The nanobody covered a mostly helical surface of its target, the proteic killer suppression protein. Target residues Arg36, Val37, Asp39, Leu40 and Glu43 formed one helical stretch, while Thr49, Gln52, Ser55 and Leu56, also helical, lay alongside loop residues Val44, Gln45 and Tyr53. All structures and binding effects described here were computed by a predictive model, and none was measured at the bench.

Target sequence: MLVIFERDYLKELYDNGQASDKKHRFQPQIVRKYTRVIDLMNEVQNVQTLTQYGSLHYEKLHGDKAGLSSVRVNDQYRIEFREILKGEQTIAEVVSITELSNHYK

Starting nanobody: QVQLVESGGGLVQPGRSLRLSCAASGYTRRIFLMAWYRQAPGKQRELVASIATGFAPIYADSVKGRFTISRDNGKNTVYLQMNSLKPEDTAVYYCNVRSGSYWGQGTQVTVSS

The predicted pose of the binder on its target:
Amino acid sequence: MLVIFERDYLKELYDNGQASDKKHRFQPQIVRKYTRVIDLMNEVQNVQTLTQYGSLHYEKLHGDKAGLSSVRVNDQYRIEFREILKGEQTIAEVVSITELSNHYK
Amino acid sequence: QVQLVESGGGLVQPGRSLRLSCAASGYTRRIFLMAWYRQAPGKQRELVASIATGFAPIYADSVKGRFTISRDNGKNTVYLQMNSLKPEDTAVYYCNVRSGSYWGQGTQVTVSS
């Protein structure tokens, strides 16, 4: 499916392995896992297929992050994203990455 | 030019087995994800199984425990072992790579008494 990056550091982590922004310096193993999950998102047809990967622990977020979804990178980090529906679709074929966040914050 | 060729379909009795193969050619890089889909007449194409580098294979609920996806990375070939076949498994089975960008011609599987 189509993956859009909402922030420059998210794209730089995927394309270059690191971000130019000092606030977004992640350990290399986190960046490798992030990249592998983005690769999977690019290769699956839709979010429904993505949710079938049990190790990702897909969930819809609530509270101040209502309207976002997440998948796990590891025990500490998750990828947060919007699901974008087109026309009369009920299942998203486009995701917009909003954050690589610390799951325990 | 990328080509996908499915093989191994046929007519079988319920409870029997078939093994599907899909050979991919024209790729210059390792394929990350390979999948099997199926489409019965009048129905939408549905995911049957997929295998991606670094992830456990996934299966449709209707085939879990009966079907096994595997791959030969050296040949860019994916297999679907279909055991305990049922009439509801009757469909055209398609090989797919790159999120539906490339499809094979399909192979018919018919399960009937």

Numbering is sequential along each chain and follows no antibody scheme. At the start, the binder met the target through Phe32 and Leu33 in CDR1, framework Tyr37, Ser50, Phe55 and Ile58 in CDR2, and Ser99 in CDR3. Each variant was made by mutating the incumbent, meaning the best binder up to that point.

## Gly54→Asn

Gly54 in CDR2 only grazed target Arg36. Replacing it with asparagine was predicted to weaken binding, so the starting design stayed. The new side chain did rest against that arginine, but perhaps too loosely to repay the cost of taking a polar amide out of water.

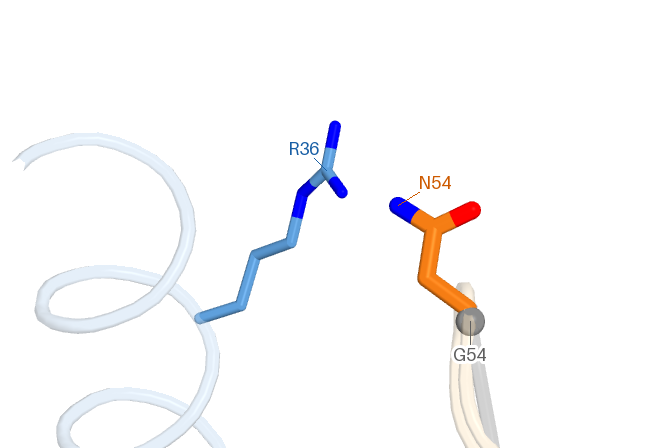
Gly54→Asn beside target Arg36, with the old residue in gray, the new one in orange and the target in blue. Each close-up shows one of several predicted models, with close polar atoms joined by dashes; the text counts only contacts that most of the models share.

## Phe55→Leu

Phe55 in CDR2 nestled among target Arg36, Val37, Leu40, Tyr53 and Leu56. Leucine here was predicted to weaken binding greatly, and the nanobody could no longer be placed reliably. Although still hydrophobic, leucine probably lacked the broad, flat surface needed to cover this largely nonpolar patch.

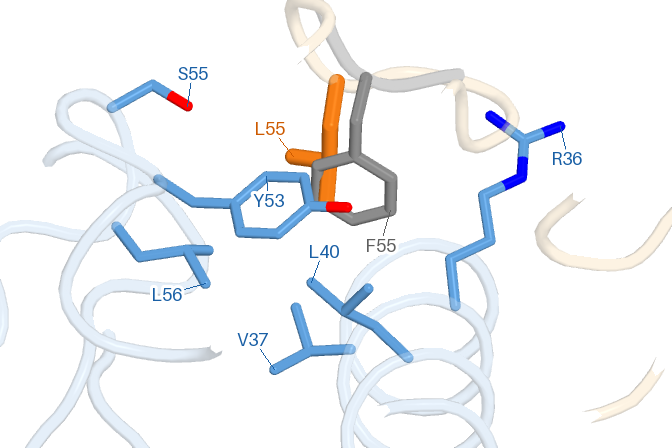
Phe55→Leu among target Arg36, Val37, Leu40, Tyr53, Ser55 and Leu56.

## Phe32→Leu + Arg98→Gly

Phe32 lay across target Arg36, Asp39, Leu40 and Glu43, while Arg98 in CDR3 just brushed that glutamate. Predicted binding was much weaker with the pair, and the binding geometry became uncertain. A smaller side chain in CDR1, a lost positive charge or a floppier CDR3 could each have contributed.

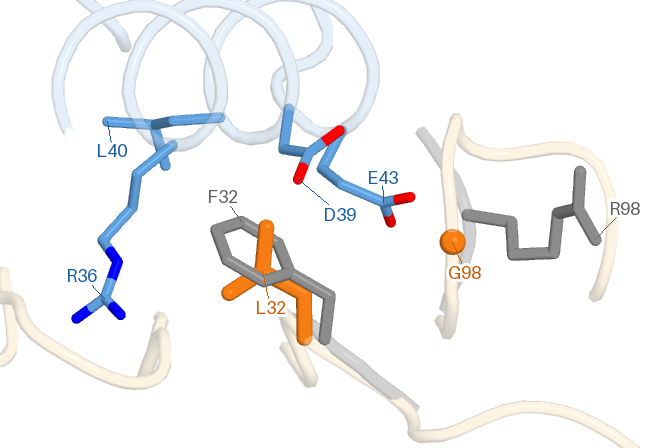
Phe32→Leu + Arg98→Gly with target Arg36, Asp39, Leu40 and Glu43.

## Leu33→Val + Thr53→Val

Leu33 leaned on target Glu43, and the binder's Thr53 in CDR2 had marginal contact with target Arg36. Together the valines were predicted to weaken binding sharply, leaving no trustworthy picture of the interface. Shortening the leucine or removing the threonine hydroxyl may have disturbed the loops, but the effects could not be separated.

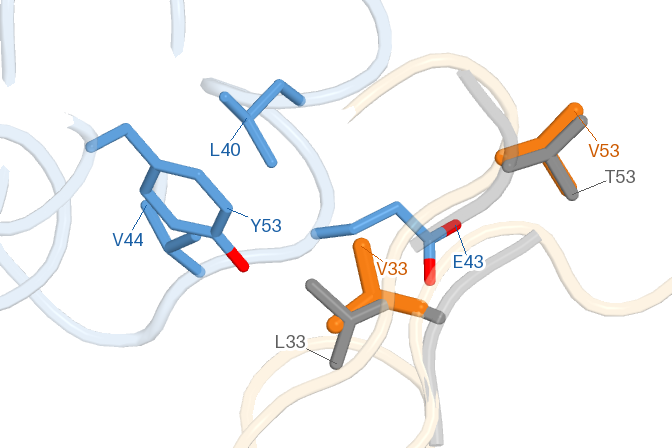
Leu33→Val + Thr53→Val with target Leu40, Glu43, Val44 and Tyr53.

## Ile58→Val + Asn96→Ile

Ile58 sat against target Gln52 and Tyr53, whereas Asn96 in CDR3 had no persistent partner on the target. This variant was predicted to weaken binding, and its placement was unreliable. Trimming a methyl group from Ile58 might have loosened its fit, though the CDR3 mutation could equally have been responsible.

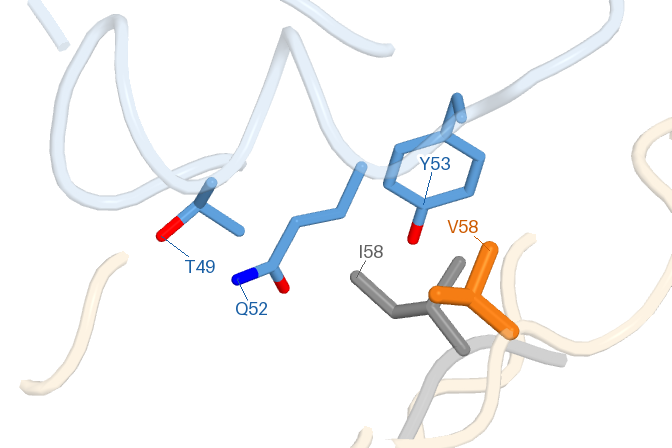
Ile58→Val near target Thr49, Gln52 and Tyr53.

## Leu33→Ile + Thr53→Ser

These mutations moved the branch point of Leu33, which touched target Glu43, and took a methyl from Thr53, at the fringe of target Arg36. They were predicted to weaken binding severely. No dependable complex emerged to explain why, but at least one of these positions seemed sensitive to exact shape, even when its chemistry was preserved.

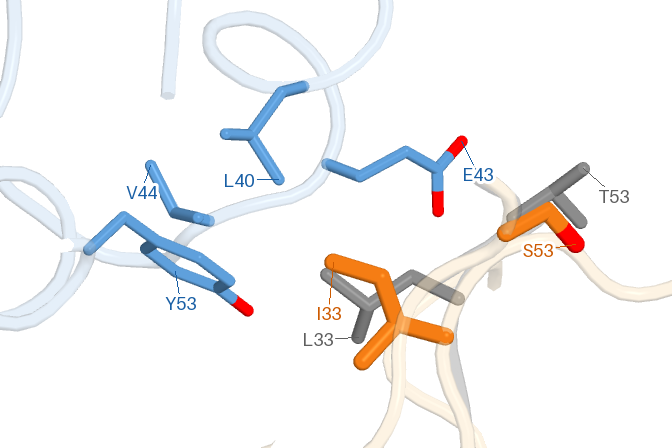
Leu33→Ile + Thr53→Ser with target Leu40, Glu43, Val44 and Tyr53.

## Gly54→Tyr

An aromatic side chain replaced Gly54, which had scarcely reached target Arg36. The mutation was predicted to strengthen binding, and this variant became the incumbent. Tyr54 lay against the arginine, a plausible match because a ring can stack on a guanidinium group or the carbon chain beneath it. Asparagine had reached the same residue without offering such a surface.

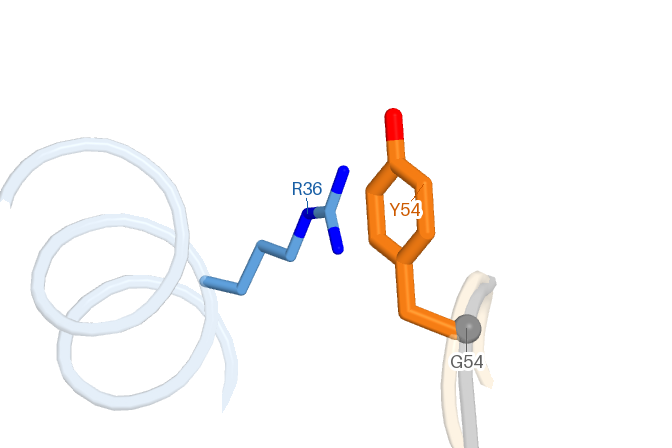
Gly54→Tyr beside target Arg36.

## Leu33→His

With Tyr54 carried forward, histidine replaced Leu33 next to target Glu43. Binding was predicted to weaken greatly. His33 still touched the glutamate, and the binder's Arg98 now did too, so lost contact did not explain the result. A rigid, polar ring may have been a poor fit for the space leucine had filled.

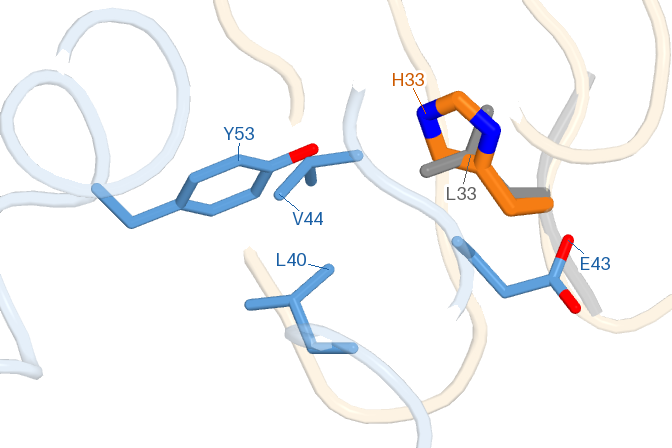
Leu33→His with target Leu40, Glu43, Val44 and Tyr53.

## Phe55→Leu alongside Tyr54

Phe55, still surrounded by target Arg36, Val37, Leu40, Tyr53 and Leu56, was changed to leucine in the Tyr54 background. Once again predicted binding weakened drastically, with no convincing bound arrangement. An aromatic neighbour apparently could not substitute for the ring at position 55.

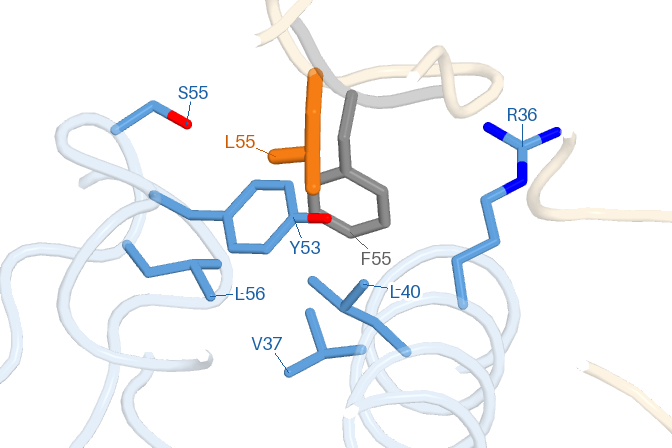
Phe55→Leu with target Arg36, Val37, Leu40, Tyr53, Ser55 and Leu56.

## Phe32→Gln + Tyr59→His

In the incumbent, Phe32 covered target Asp39, Leu40 and Glu43, and Tyr59 in CDR2 skimmed target Gln52. The combination was predicted to weaken binding by a wide margin. Gln32 kept only the glutamate contact, and His59 made no lasting contact. Losing nonpolar surface against the helix was a plausible cause, although His59 may have shared the blame.

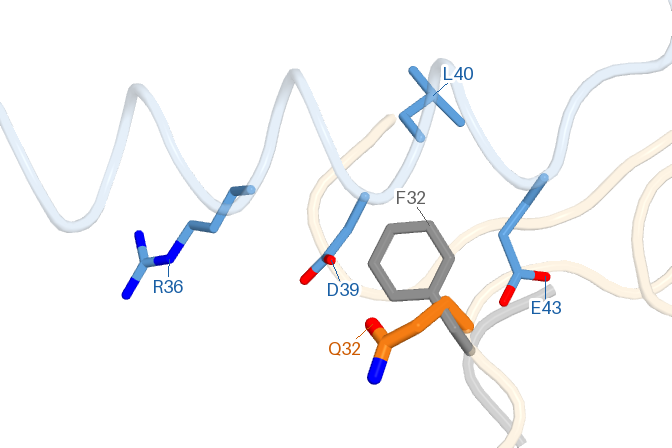
Phe32→Gln against target Arg36, Asp39, Leu40 and Glu43.

## Ser99→Pro

Ser99 in CDR3 rested on target Glu43 and hydrogen bonded to the target backbone at Glu43, Val44 and Gln45. Proline was predicted to strengthen binding and joined Tyr54 in the incumbent.

Pro99 stayed against the glutamate without those hydrogen bonds, and the bond from binder Ser50 to target Tyr53 also disappeared. Meanwhile, the binder's Arg98 settled onto target Glu43 and bonded to its backbone. Because proline restricts backbone rotation, it may have held CDR3 in a shape that presented the arginine well.

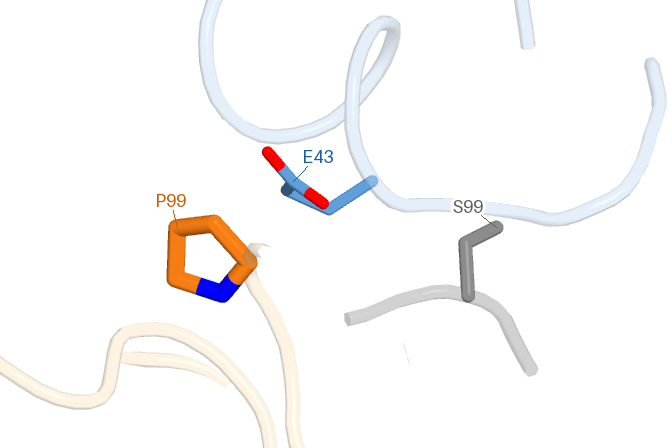
Ser99→Pro at target Glu43, with the old binder superimposed on the new pose.

## Leu33→Tyr + Gly100→Pro

Leu33 adjoined target Glu43, while Gly100 in CDR3 had no consistent contact. Mutating both was predicted to weaken binding, so neither change was kept. Tyr33 reached target Glu43 and Val44, Pro100 found no stable partner, and binder Ser50 regained its hydrogen bond to target Tyr53. These added contacts did not account for the decline.

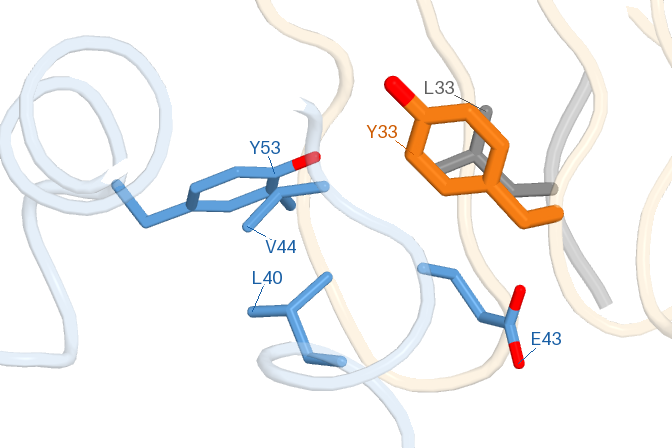
Leu33→Tyr with target Leu40, Glu43, Val44 and Tyr53.

## Leu33→Tyr

Here tyrosine replaced Leu33 beside target Glu43 with Gly100 left intact. On its own, it was predicted to weaken binding greatly. Tyr33 still met the glutamate, binder Tyr37 picked up target Gln45, and binder Ser50 bonded to target Tyr53. As with histidine, a ring seemed ill suited to this position. The milder loss in the preceding variant suggested that Pro100 had partly offset the tyrosine's cost.

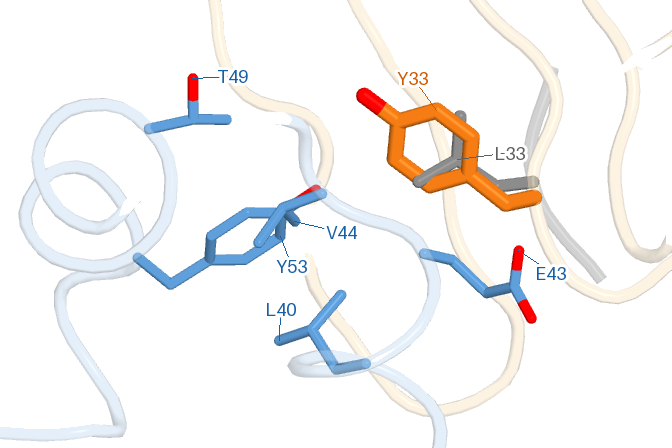
Leu33→Tyr with target Leu40, Glu43, Val44, Thr49 and Tyr53.

## Tyr54→Gly

This reversion removed the Tyr54 ring from its place against target Arg36. It was predicted to weaken binding, and tyrosine stayed. Glycine once more made only glancing contact, supporting the idea that the ring remained useful after CDR3 had changed.

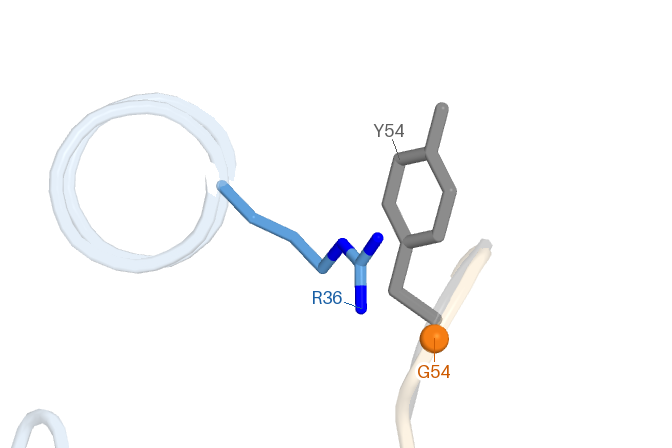
Tyr54→Gly beside target Arg36.

## Ile58→Leu

Ile58, in contact with target Gln52 and Tyr53, was exchanged for its isomer. Predicted binding was essentially unchanged, and the incumbent kept isoleucine. Leu58 held the same partners. Elsewhere in the binder, Tyr37 gained a hydrogen bond to target Gln45 and Phe55 reached target Leu56, while Arg98 lost its bond to the target Glu43 backbone. Either aliphatic shape appeared acceptable here.

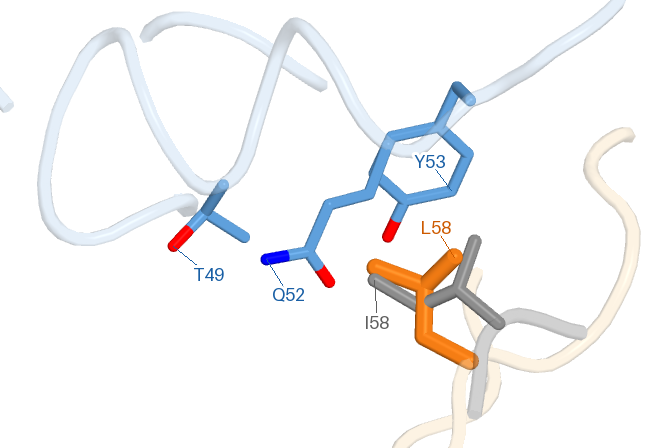
Ile58→Leu near target Thr49, Gln52 and Tyr53.

## Phe32→Tyr + Ile58→Leu

Phe32 lay on target Asp39, Leu40 and Glu43, and Ile58 on target Gln52 and Tyr53. A large weakening of binding was predicted for this pair. Yet both positions kept their partners, Tyr32 added hydrogen bonds to the target backbone at Arg36 and Leu40, and binder Phe55 touched target Leu56. Since Leu58 alone had been neutral, Tyr32 was the likely cause. Burying its hydroxyl may have cost more than the new bonds returned.

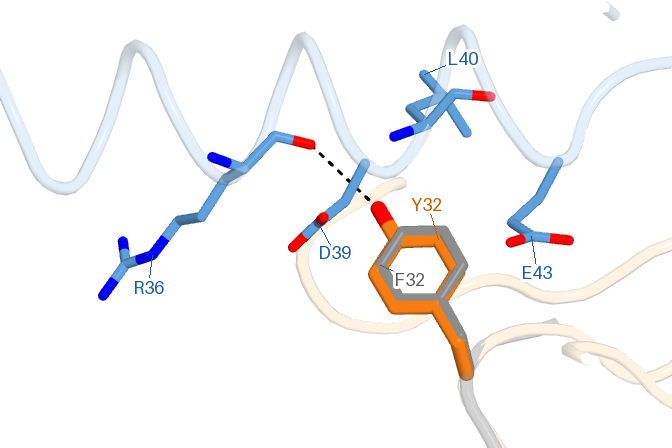
Phe32→Tyr against target Arg36, Asp39, Leu40 and Glu43.

## Tyr59→His + Arg98→Trp

Tyr59 lightly touched target Gln52, whereas Arg98 lay along target Glu43 and bonded to its backbone. Replacing both was predicted to weaken binding heavily, and the nanobody's position became uncertain. Trading a flexible cation for a bulky indole beside a glutamate could explain this, but His59 was never tested alone.

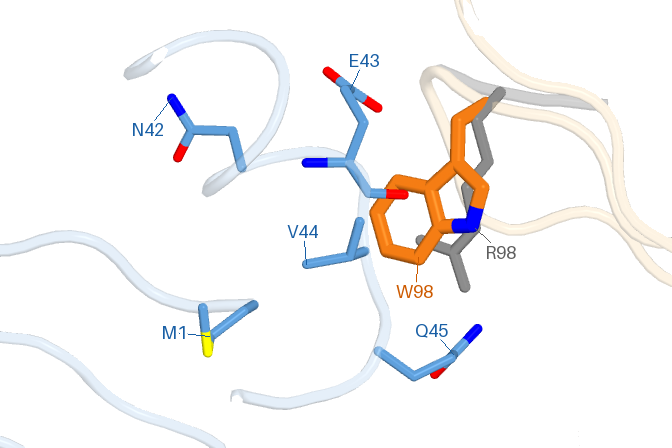
Arg98→Trp with target Met1, Asn42, Glu43, Val44 and Gln45.

## Phe32→Ile + Ser50→Ala

Phe32 contacted target Asp39, Leu40 and Glu43, while Ser50 in CDR2 by now only grazed target Tyr53. The pair was predicted to strengthen binding, and both mutations entered the incumbent.

Ile32 kept the acidic partners but let go of target Leu40, and Ala50 remained at the edge of target Tyr53. Binder Tyr37 gained contact with target Gln45, as did binder Phe55 with target Leu56. The smaller side chains may have let the surrounding surface seat more closely, though neither mutation could be credited individually.

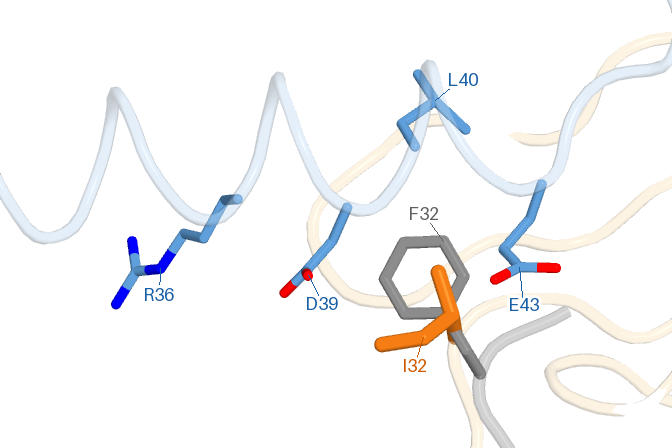
Phe32→Ile against target Arg36, Asp39, Leu40 and Glu43.

## Tyr54→Pro

Proline took the place of Tyr54, which rested on target Arg36. Binding was predicted to weaken greatly, and the incumbent stood. Pro54 still touched that arginine, now joined by binder Arg30, while binder Tyr37 lost target Gln45. Besides removing the aromatic face, proline may have strained the backbone immediately before Phe55.

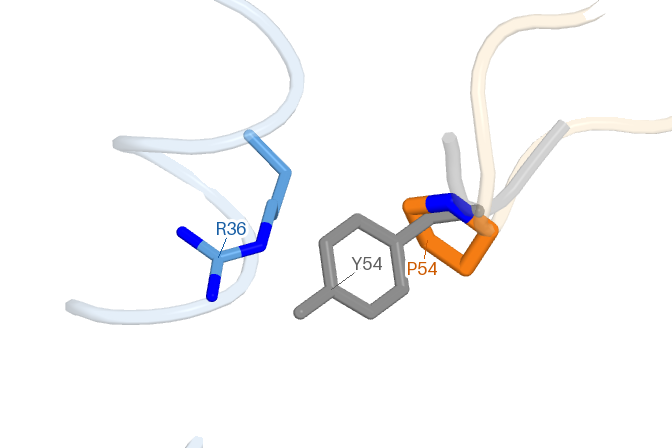
Tyr54→Pro beside target Arg36.

## The resulting design and what the predictions favored

The best design overall carried Phe32→Ile + Ser50→Ala + Gly54→Tyr + Ser99→Pro. Together these were predicted to strengthen binding greatly over the start, with a confidently modelled interface.

Final nanobody: QVQLVESGGGLVQPGRSLRLSCAASGYTRRIILMAWYRQAPGKQRELVAAIATYFAPIYADSVKGRFTISRDNGKNTVYLQMNSLKPEDTAVYYCNVRPGSYWGQGTQVTVSS

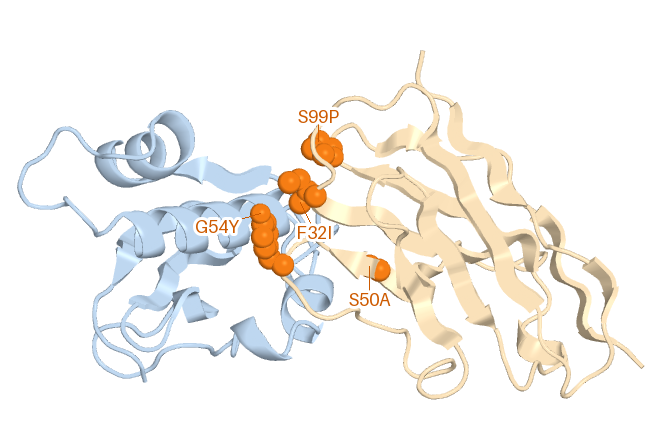
The whole final complex, with the target in pale blue, the binder in pale orange and side chains that differ from the start as orange spheres.

The predictions favored an aromatic and hydrophobic CDR2. Phe55 covered target Arg36, Val37, Leu40, Tyr53 and Leu56, Tyr54 added a ring against target Arg36, and either isoleucine or leucine at binder position 58 suited target Gln52 and Tyr53. Framework Tyr37 extended the interface to target Gln45.

The target's acidic residues were best met with positive charge and compact nonpolar side chains. In the final model, binder Arg30 formed a salt bridge with target Asp39, and binder Arg98 with target Glu43. Ile32, favored in combination with Ala50, touched both acids, and Pro99 sat against the glutamate.

The predictions argued against shrinking binder Phe55 to leucine, against glycine, asparagine or proline at position 54, and probably against tyrosine at 32. Every variant that replaced Leu33 or Arg98 also fared worse, although only histidine and tyrosine at 33 were tested singly. Extra hydrogen bonds were a poor guide on this surface, where predicted binding seemed to depend more on side-chain shape and fit.